Student: The target is a TFIIB-like protein from Actinomycetes: MDDERARSDHRFRDKGWRLWDFAQEIFVRCPRCGGRAAVFVHPDHREEGRSAVLRLIAPHRLSCLGCGHTASWAPRTGPGGSPTYLPRLSGPDDPFFGLPLWLQRPCCGGRILWAYNTAHVDVLEQYVAARLRERHSWTGSGSLLEHLPAWMKSAGNRDDVLRALRALRADA

The starting minibinder is: MEDLEEEEYEALIKKEIRIAIRVYNEWKGDEYGGDDPPISREDFKDFALKELGLPDSEEFSEIFRKVYEEFLEKR

Predicted complex (target, then binder):
């Protein structure tokens, strides 16, 4: 019997999140003091970054509350104002300033587990925990979770991944 | 600003569709090292509609078609 389909009120649901859905606030290592800094759309340019995708070409600001360091990033543009370069959405460095992500940790025999912020950690943790618990697969076409590398989904790495994710949450 | 001429509106939407397609395509290469097969034109279109918050109209479809053909020519 498929209990997961019959009782959906406490189940993890993949809402089709993509990596850019977590790029509203990216924690990075401050290049001045080594503490946590945040990268986000420059407040004066919120309309330019009104969607998760358009955010990638809006001006950004880095701010470190610990030491007061700030920096600005702007998209490189060519004729007609079109961007000539898109930030590469990746880790373990942020896509705008190229700084090391605050939330990163070795895992699983030489891998790096990373996340942009606590919401990103939460989704990863819920996915890894729920999938292992139920043994039923779910499919969300093209989601971040469906594209996770095999080492993060492996039953053999489950406990290591969950431990690393909990450590990342504590680091936030 | 909301009084855009038809031609200015089309140009703005084309720019936004190009950005959506680039982000979708580059996201496959920027993840935790996951690898995906190429996806269909309809998947790109659905993604662009979702990110731009637009209804699936004939006007949008025609604009998207032009941009998608440009994308294919540059592969």
């Amino acid at each position: 019997m498929d209990d997961e389909r019959a009782r959906s009120d406490h189940r993890f649901r993949d809402k089709g999140w993509r990596l850019w859905d977590f790029a509203q606030e990216i924690f990075v290592r401050c290049p001045r003091c080594g503490g946590r800094a945040a990268v986000f759309v420059h407040p004066d340019h919120r309309e330019e970054g009104r969607s998760a995708v358009l955010r990638l070409i809006a001006p950004h600001r880095l701010s470190c509350l610990g030491c007061g360091h700030t920096a600005s990033w702007a998209p490189r543009t060519g004729p007609g104002g079109s961007p000539t370069y898109l930030p590469r959405l990746s880790g373990p460095d942020d896509p705008f300033f190229g700084l090391p992500l605050w939330l990163q940790r070795p895992c699983c025999g030489g891998r790096i587990l990373w996340a942009y912020n606590t919401a990103h950690v939460d989704v990863l943790e819920q996915y890894v925990a729920a999938r292992l618990r139920e043994r039923h697969s779910w499919t969300g076409s093209g989601s971040l979770l469906e594209h996770l590398p095999a080492w993060m989904k492996s039953a053999g790495n489950r406990d290591d991944v969950l431990r690393a994710l909990r450590a990342l949450r504590a680091d936030a | 600003m909301e009084d855009l001429e038809e031609e200015e509106y089309e140009a703005l939407i084309k720019k936004e569709i190009r950005i959506a397609i680039r982000v979708y395509n580059e996201w496959k290469g920027d993840e935790y090292g996951g690898d995906d097969p190429p996806i269909s034109r309809e998947d790109f279109k659905d993604f662009a509609l979702k990110e731009l918050g637009l209804p699936d109209s004939e006007e949008f479809s025609e604009i998207f078609r032009k941009v998608y053909e440009e994308f294919l020519e540059k592969r």

Tutor: All the structures and binding effects we discuss are computed predictions, not measurements.

Student: The first trial puts V23R+W27F into the binder's first helix. What happens?

Tutor: The starting design has no reliable docked position, so neither old residue has known partners. The variant is predicted to bind more weakly. It doesn't settle either, leaving no contacts to explain the loss.

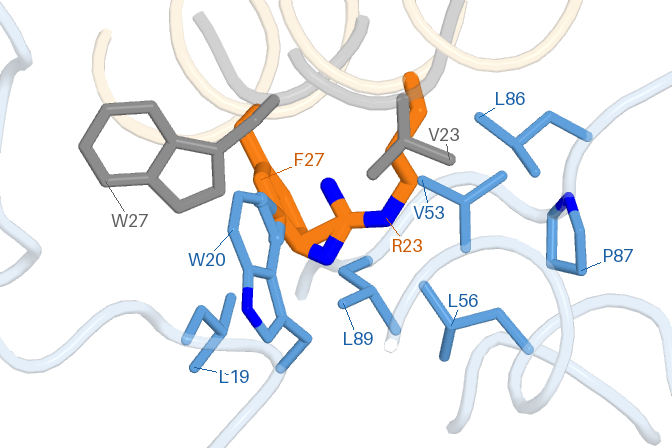
V23R+W27F near target W20, L86 and L89, with old side chains gray, new ones orange and target residues blue. Each close-up shows one of several predicted models, with close polar atoms joined by dashes; the discussion ignores those that don't recur across predictions.

Student: What about Y32M+F47L, in the loop and second helix?

Tutor: These aromatics also lack assigned contacts. Replacing them is predicted to be neutral, and the placement stays uncertain.

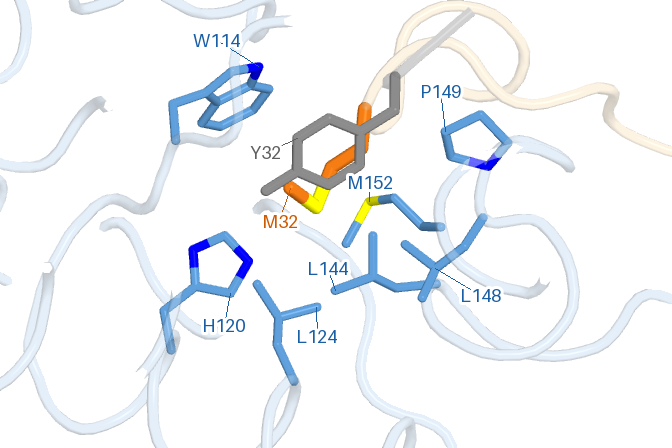
Y32M with target W114, L148 and M152.

Student: And V23I+Y24D+F47A?

Tutor: Again, the old partners are unknown. Predicted affinity decreases, with no dependable pose to show why. The starting design remains the parent.

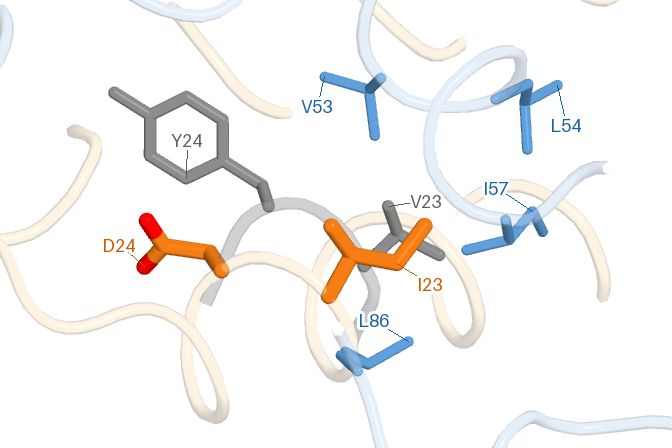
V23I+Y24D with target V53, L54 and L86, the old binder overlaid on the new pose.

Student: How does D36H+D46R fare?

Tutor: Neither aspartate, in the loop and second helix respectively, has a known contact. The pair is predicted to be beneficial and becomes the parent. A credible pose emerges, with binder H36 hydrogen-bonding to target R18, while binder R46 has no steady partner. Removing negative charge near that arginine may help, but the mutations aren't tested separately.

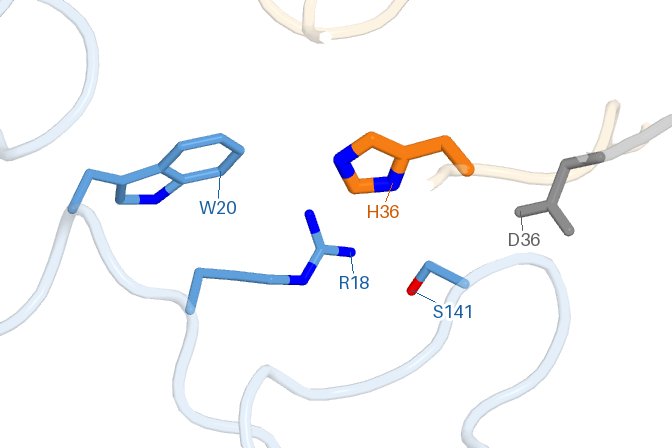
D36H with target R18, W20 and S141, the old binder overlaid on the new pose.

Student: Next is E16D+E26Q, in the first helix.

Tutor: Binder E16 forms a salt bridge with target R50 and touches L54, while binder E26 rests on target L86. The result is a predicted loss. The pose becomes uncertain, and the contacts don't explain why such conservative changes cost anything.

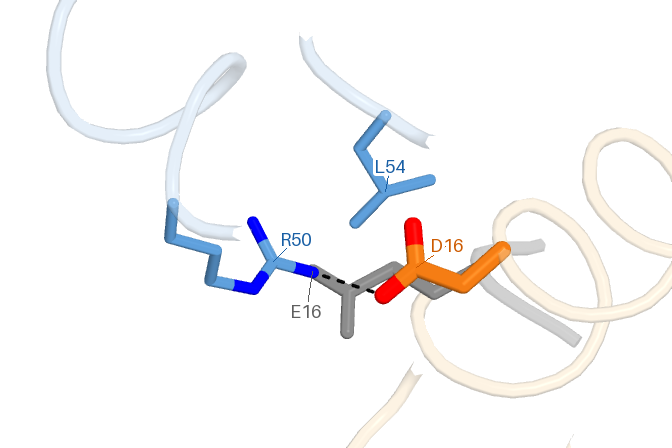
E16D with target R50 and L54.

Student: What does E16F+E31D+Y32F do?

Tutor: Besides E16's salt bridge, this alters the binder's loop. There E31 touches target P149, and Y32 lies against target W114, L148 and M152, hydrogen-bonding to the W114 backbone. Predicted affinity decreases sharply, and the docking turns unreliable. Phenylalanine offers neither glutamate's charge nor tyrosine's hydroxyl, so either loss could matter.

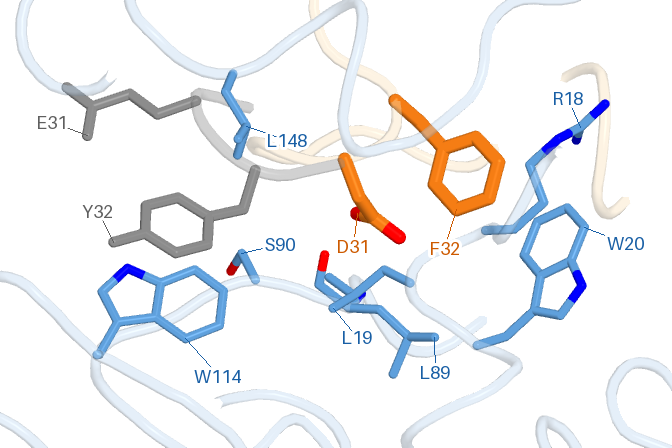
Y32F+E31D with target L89, W114 and L148, the variant overlaid on the earlier pose.

Student: How about W27V+H36G?

Tutor: Binder W27 sits against target W20 and L89, and H36 bonds to target R18. This variant is predicted to bind far more weakly, with no settled pose. Valine probably covers too little hydrophobic surface, while glycine removes a side chain and may loosen the loop.

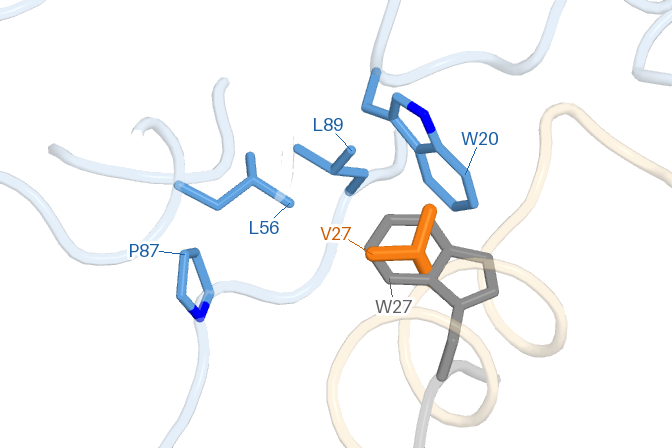
W27V with target W20, P87 and L89.

Student: And Y32L+D35S+H36D, all in the loop?

Tutor: Y32 and H36 have the partners just described, and binder D35 grazes target G142 and H147. The predicted loss is large, and no trustworthy pose remains. Leucine keeps hydrophobicity but lacks tyrosine's reach and hydroxyl, a plausible cause, though the other mutations may contribute.

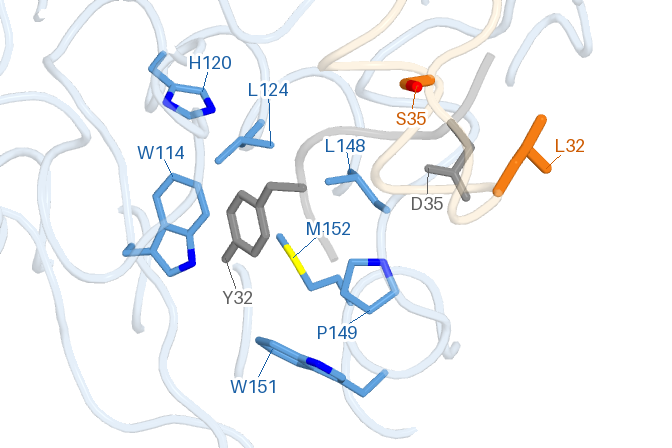
Y32L+D35S with target W114, L148 and M152, the variant overlaid on the earlier pose.

Student: What follows from E31D+Y32R?

Tutor: E31 leans on target P149, and Y32 on the patch around target W114. The pair is predicted to be strongly deleterious, leaving the placement unclear. Charged arginine likely suits that mostly nonpolar patch poorly, although E31D is also shared with an earlier large loss.

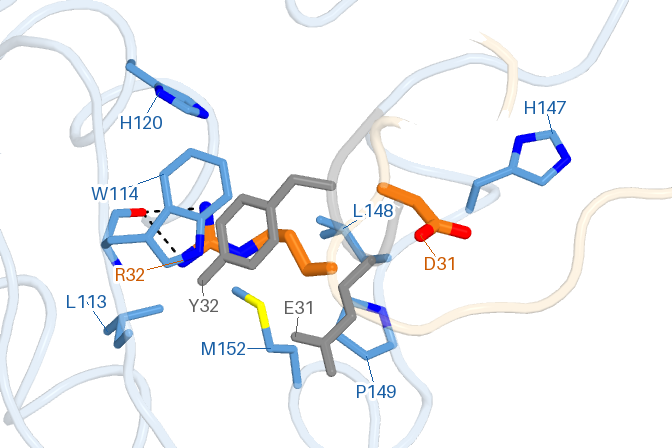
Y32R+E31D with target W114, L148 and P149.

Student: Then R22I+I39N+F47H?

Tutor: Binder R22 bonds to the backbone of target P83 and touches L86. Binder I39 meets target G140, and F47 meets target W20. Predicted affinity decreases, and the pose is no longer dependable. Losing a hydrogen-bond donor or making hydrophobic positions more polar could be responsible.

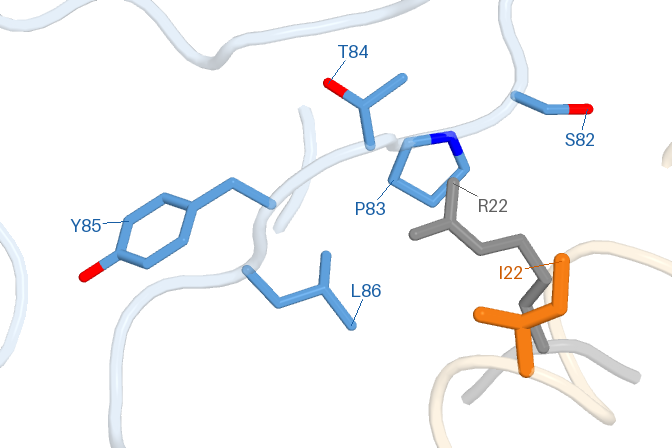
R22I with target P83, T84 and L86.

Student: What about E26Q+E31V?

Tutor: These glutamates touch target L86 and P149, respectively. The variant is predicted to bind more tightly and becomes the parent. Binder Q26 hydrogen-bonds to the target's P87 backbone, and V31 brushes target L19, L89 and W114. Shedding charge beside nonpolar residues may help, but E26Q also appeared in a predicted loss, and contacts shift elsewhere, so credit stays with the pair.

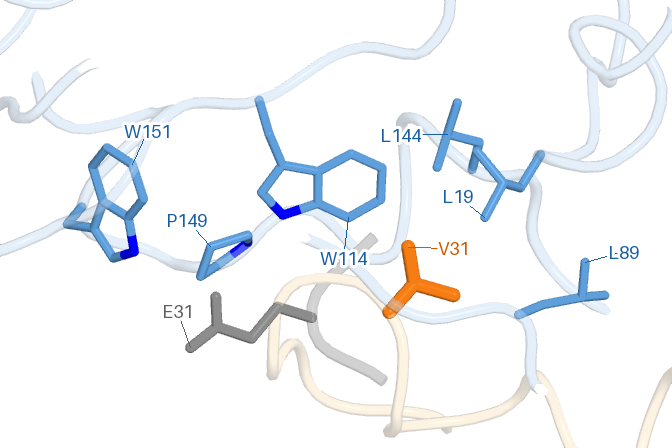
E31V with target L19, L89 and W114.

Student: How does Y32R+K50L compare?

Tutor: In this parent, Y32 hydrogen-bonds to target H120 and the W114 backbone, nestling among W114, L144, L148, P149 and M152. Binder K50 skims target K15 and G16. The mutations are predicted to be deleterious. Binder R32 merely grazes target S141, while L50 meets target W138. Leaving tyrosine's pocket empty probably outweighs that new contact.

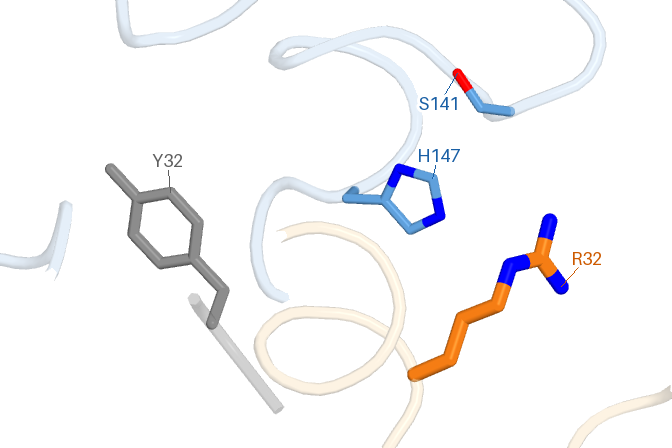
Y32R with target S141 and H147, the old binder overlaid on the new pose.

Student: And E16R+D43S?

Tutor: E16 pairs with target R50, and binder D43 lies against target G140. Predicted affinity decreases steeply, with no convincing pose. Arginine facing arginine likely turns attraction into repulsion, though D43S may add to the loss.

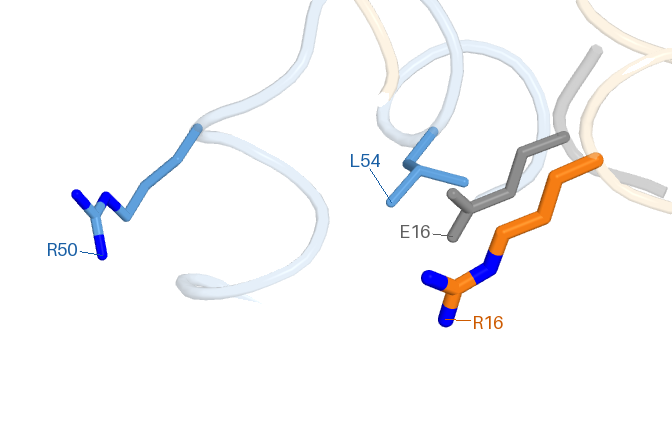
E16R with target R50 and L54.

Student: What happens with I39Y+K50E+S57T?

Tutor: I39 now touches target S141, K50 skims target K15 and G16, and binder S57 has no steady partner. This is a predicted gain, and the mutations carry forward. Binder Y39 contacts target W138 and H147, hydrogen-bonding to the latter. E50 just reaches target R18, while T57 stays free. Tyrosine's larger ring and an acid near arginine both plausibly help.

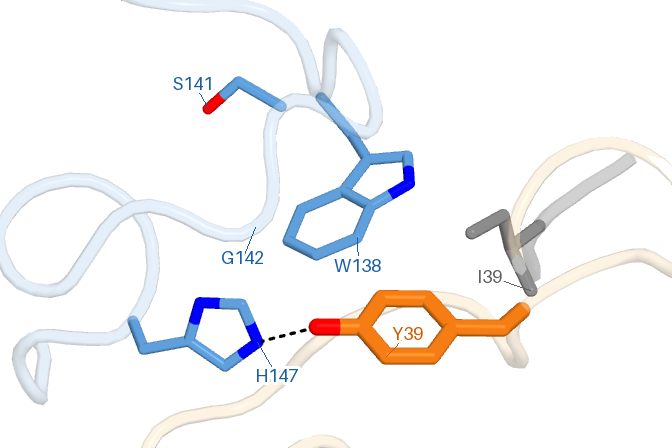
I39Y with target W138, S141 and H147.

Student: And shortening two acids, E16D+E51D?

Tutor: E16 meets target R50 and L54. Binder E51, in the second helix, touches target V53 and hydrogen-bonds to W20, S51 and the V53 backbone. Predicted affinity increases, giving a new parent. D16 keeps the same partners, while D51 gains a salt bridge with target R18, and Y39 a hydrogen bond to target E146. The new bridge may explain the gain, since E16D adds no contact and earlier accompanied a loss.

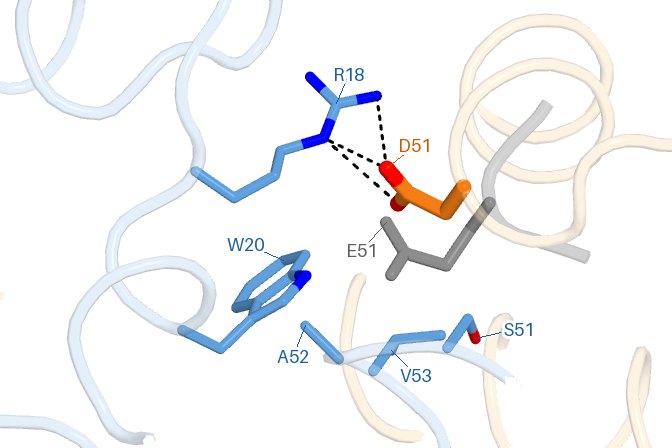
E51D with target R18, S51 and V53.

Student: What does V23A+K28L do?

Tutor: Binder V23 sits among target W20, V53, L56 and L86, and K28 lightly touches target H147. The variant is predicted to bind much more weakly, and its pose is uncertain. Alanine probably underfills valine's hydrophobic site.

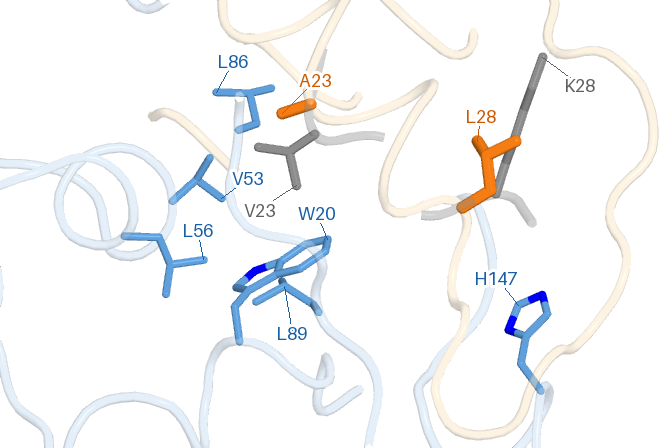
V23A+K28L with target W20, V53, L56 and H147.

Student: And R22Q+K28L?

Tutor: R22 bonds to the target's P83 backbone, and K28 grazes target H147. Predicted affinity is about unchanged, so the parent stays. Q22 only brushes target P83 and L86, while L28 settles against H147. Unless these effects cancel, both are tolerated, pointing to V23A in the previous loss.

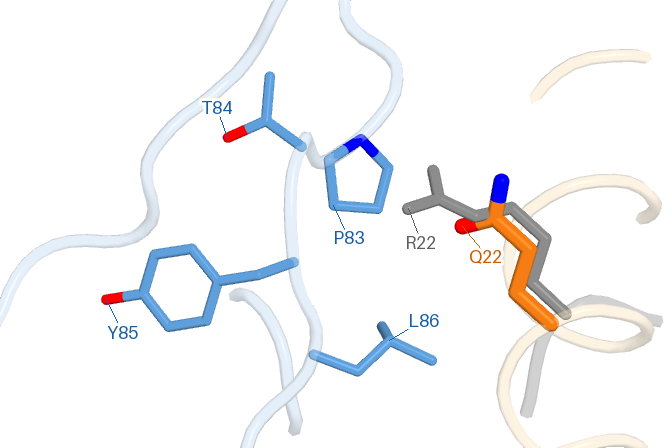
R22Q with target P83, T84 and L86.

Student: How about V23A+Y24H?

Tutor: V23 fills its hydrophobic site, and binder Y24 rests on target W20. A large predicted loss results. A23 keeps only target W20, H24 touches target R18 and W20, and Y39 loses contacts with target G140, E146 and H147. The recurring penalty suggests valine's bulk matters, although V23A is never tested alone.

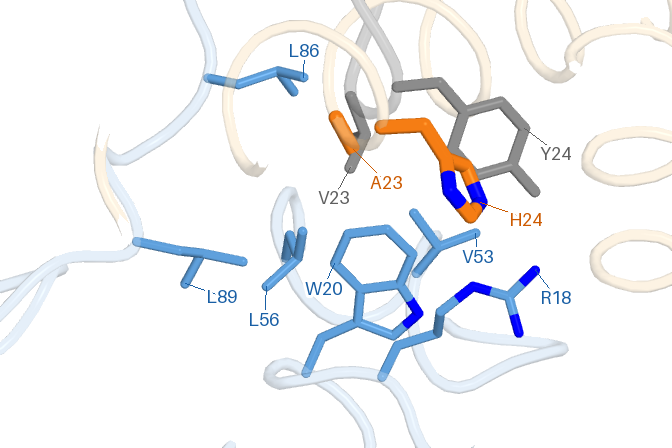
V23A+Y24H with target R18, W20 and V53.

Student: Which design comes out best?

Tutor: The one reached through D36H+D46R, E26Q+E31V, I39Y+K50E+S57T and E16D+E51D. It is predicted to bind far more tightly than the start, with a confidently modelled interface: MEDLEEEEYEALIKKDIRIAIRVYNQWKGDVYGGDHPPYSREDFKRFALEDLGLPDTEEFSEIFRKVYEEFLEKR

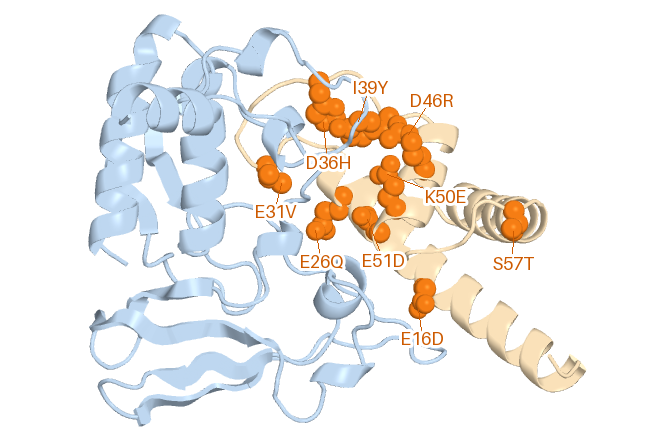
The final complex, with the target pale blue, the binder pale orange and side chains that differ from the start as orange spheres.

Student: So what does this target want from a binder?

Tutor: The predictions favor a hydrophobic core, with binder V23 and W27 against target W20 and nearby leucines, and binder I19 against target L54 and I57. In the loop, they favor tyrosines that both pack and hydrogen-bond: Y32 by target W114, L148 and M152, and Y39 by target E146 and H147.

Around that core, they favor acids facing arginines: binder D16 with target R50, and binder E50 and D51 with target R18. Binder Q26 and R46 bond to the target's backbone, while F47 covers target G140 to G142.

They argue against shrinking binder positions 23 or 27, replacing Y32 or H36, and removing the negative charge at 16. Since mutations always come in combination, each preference for a single position remains an inference.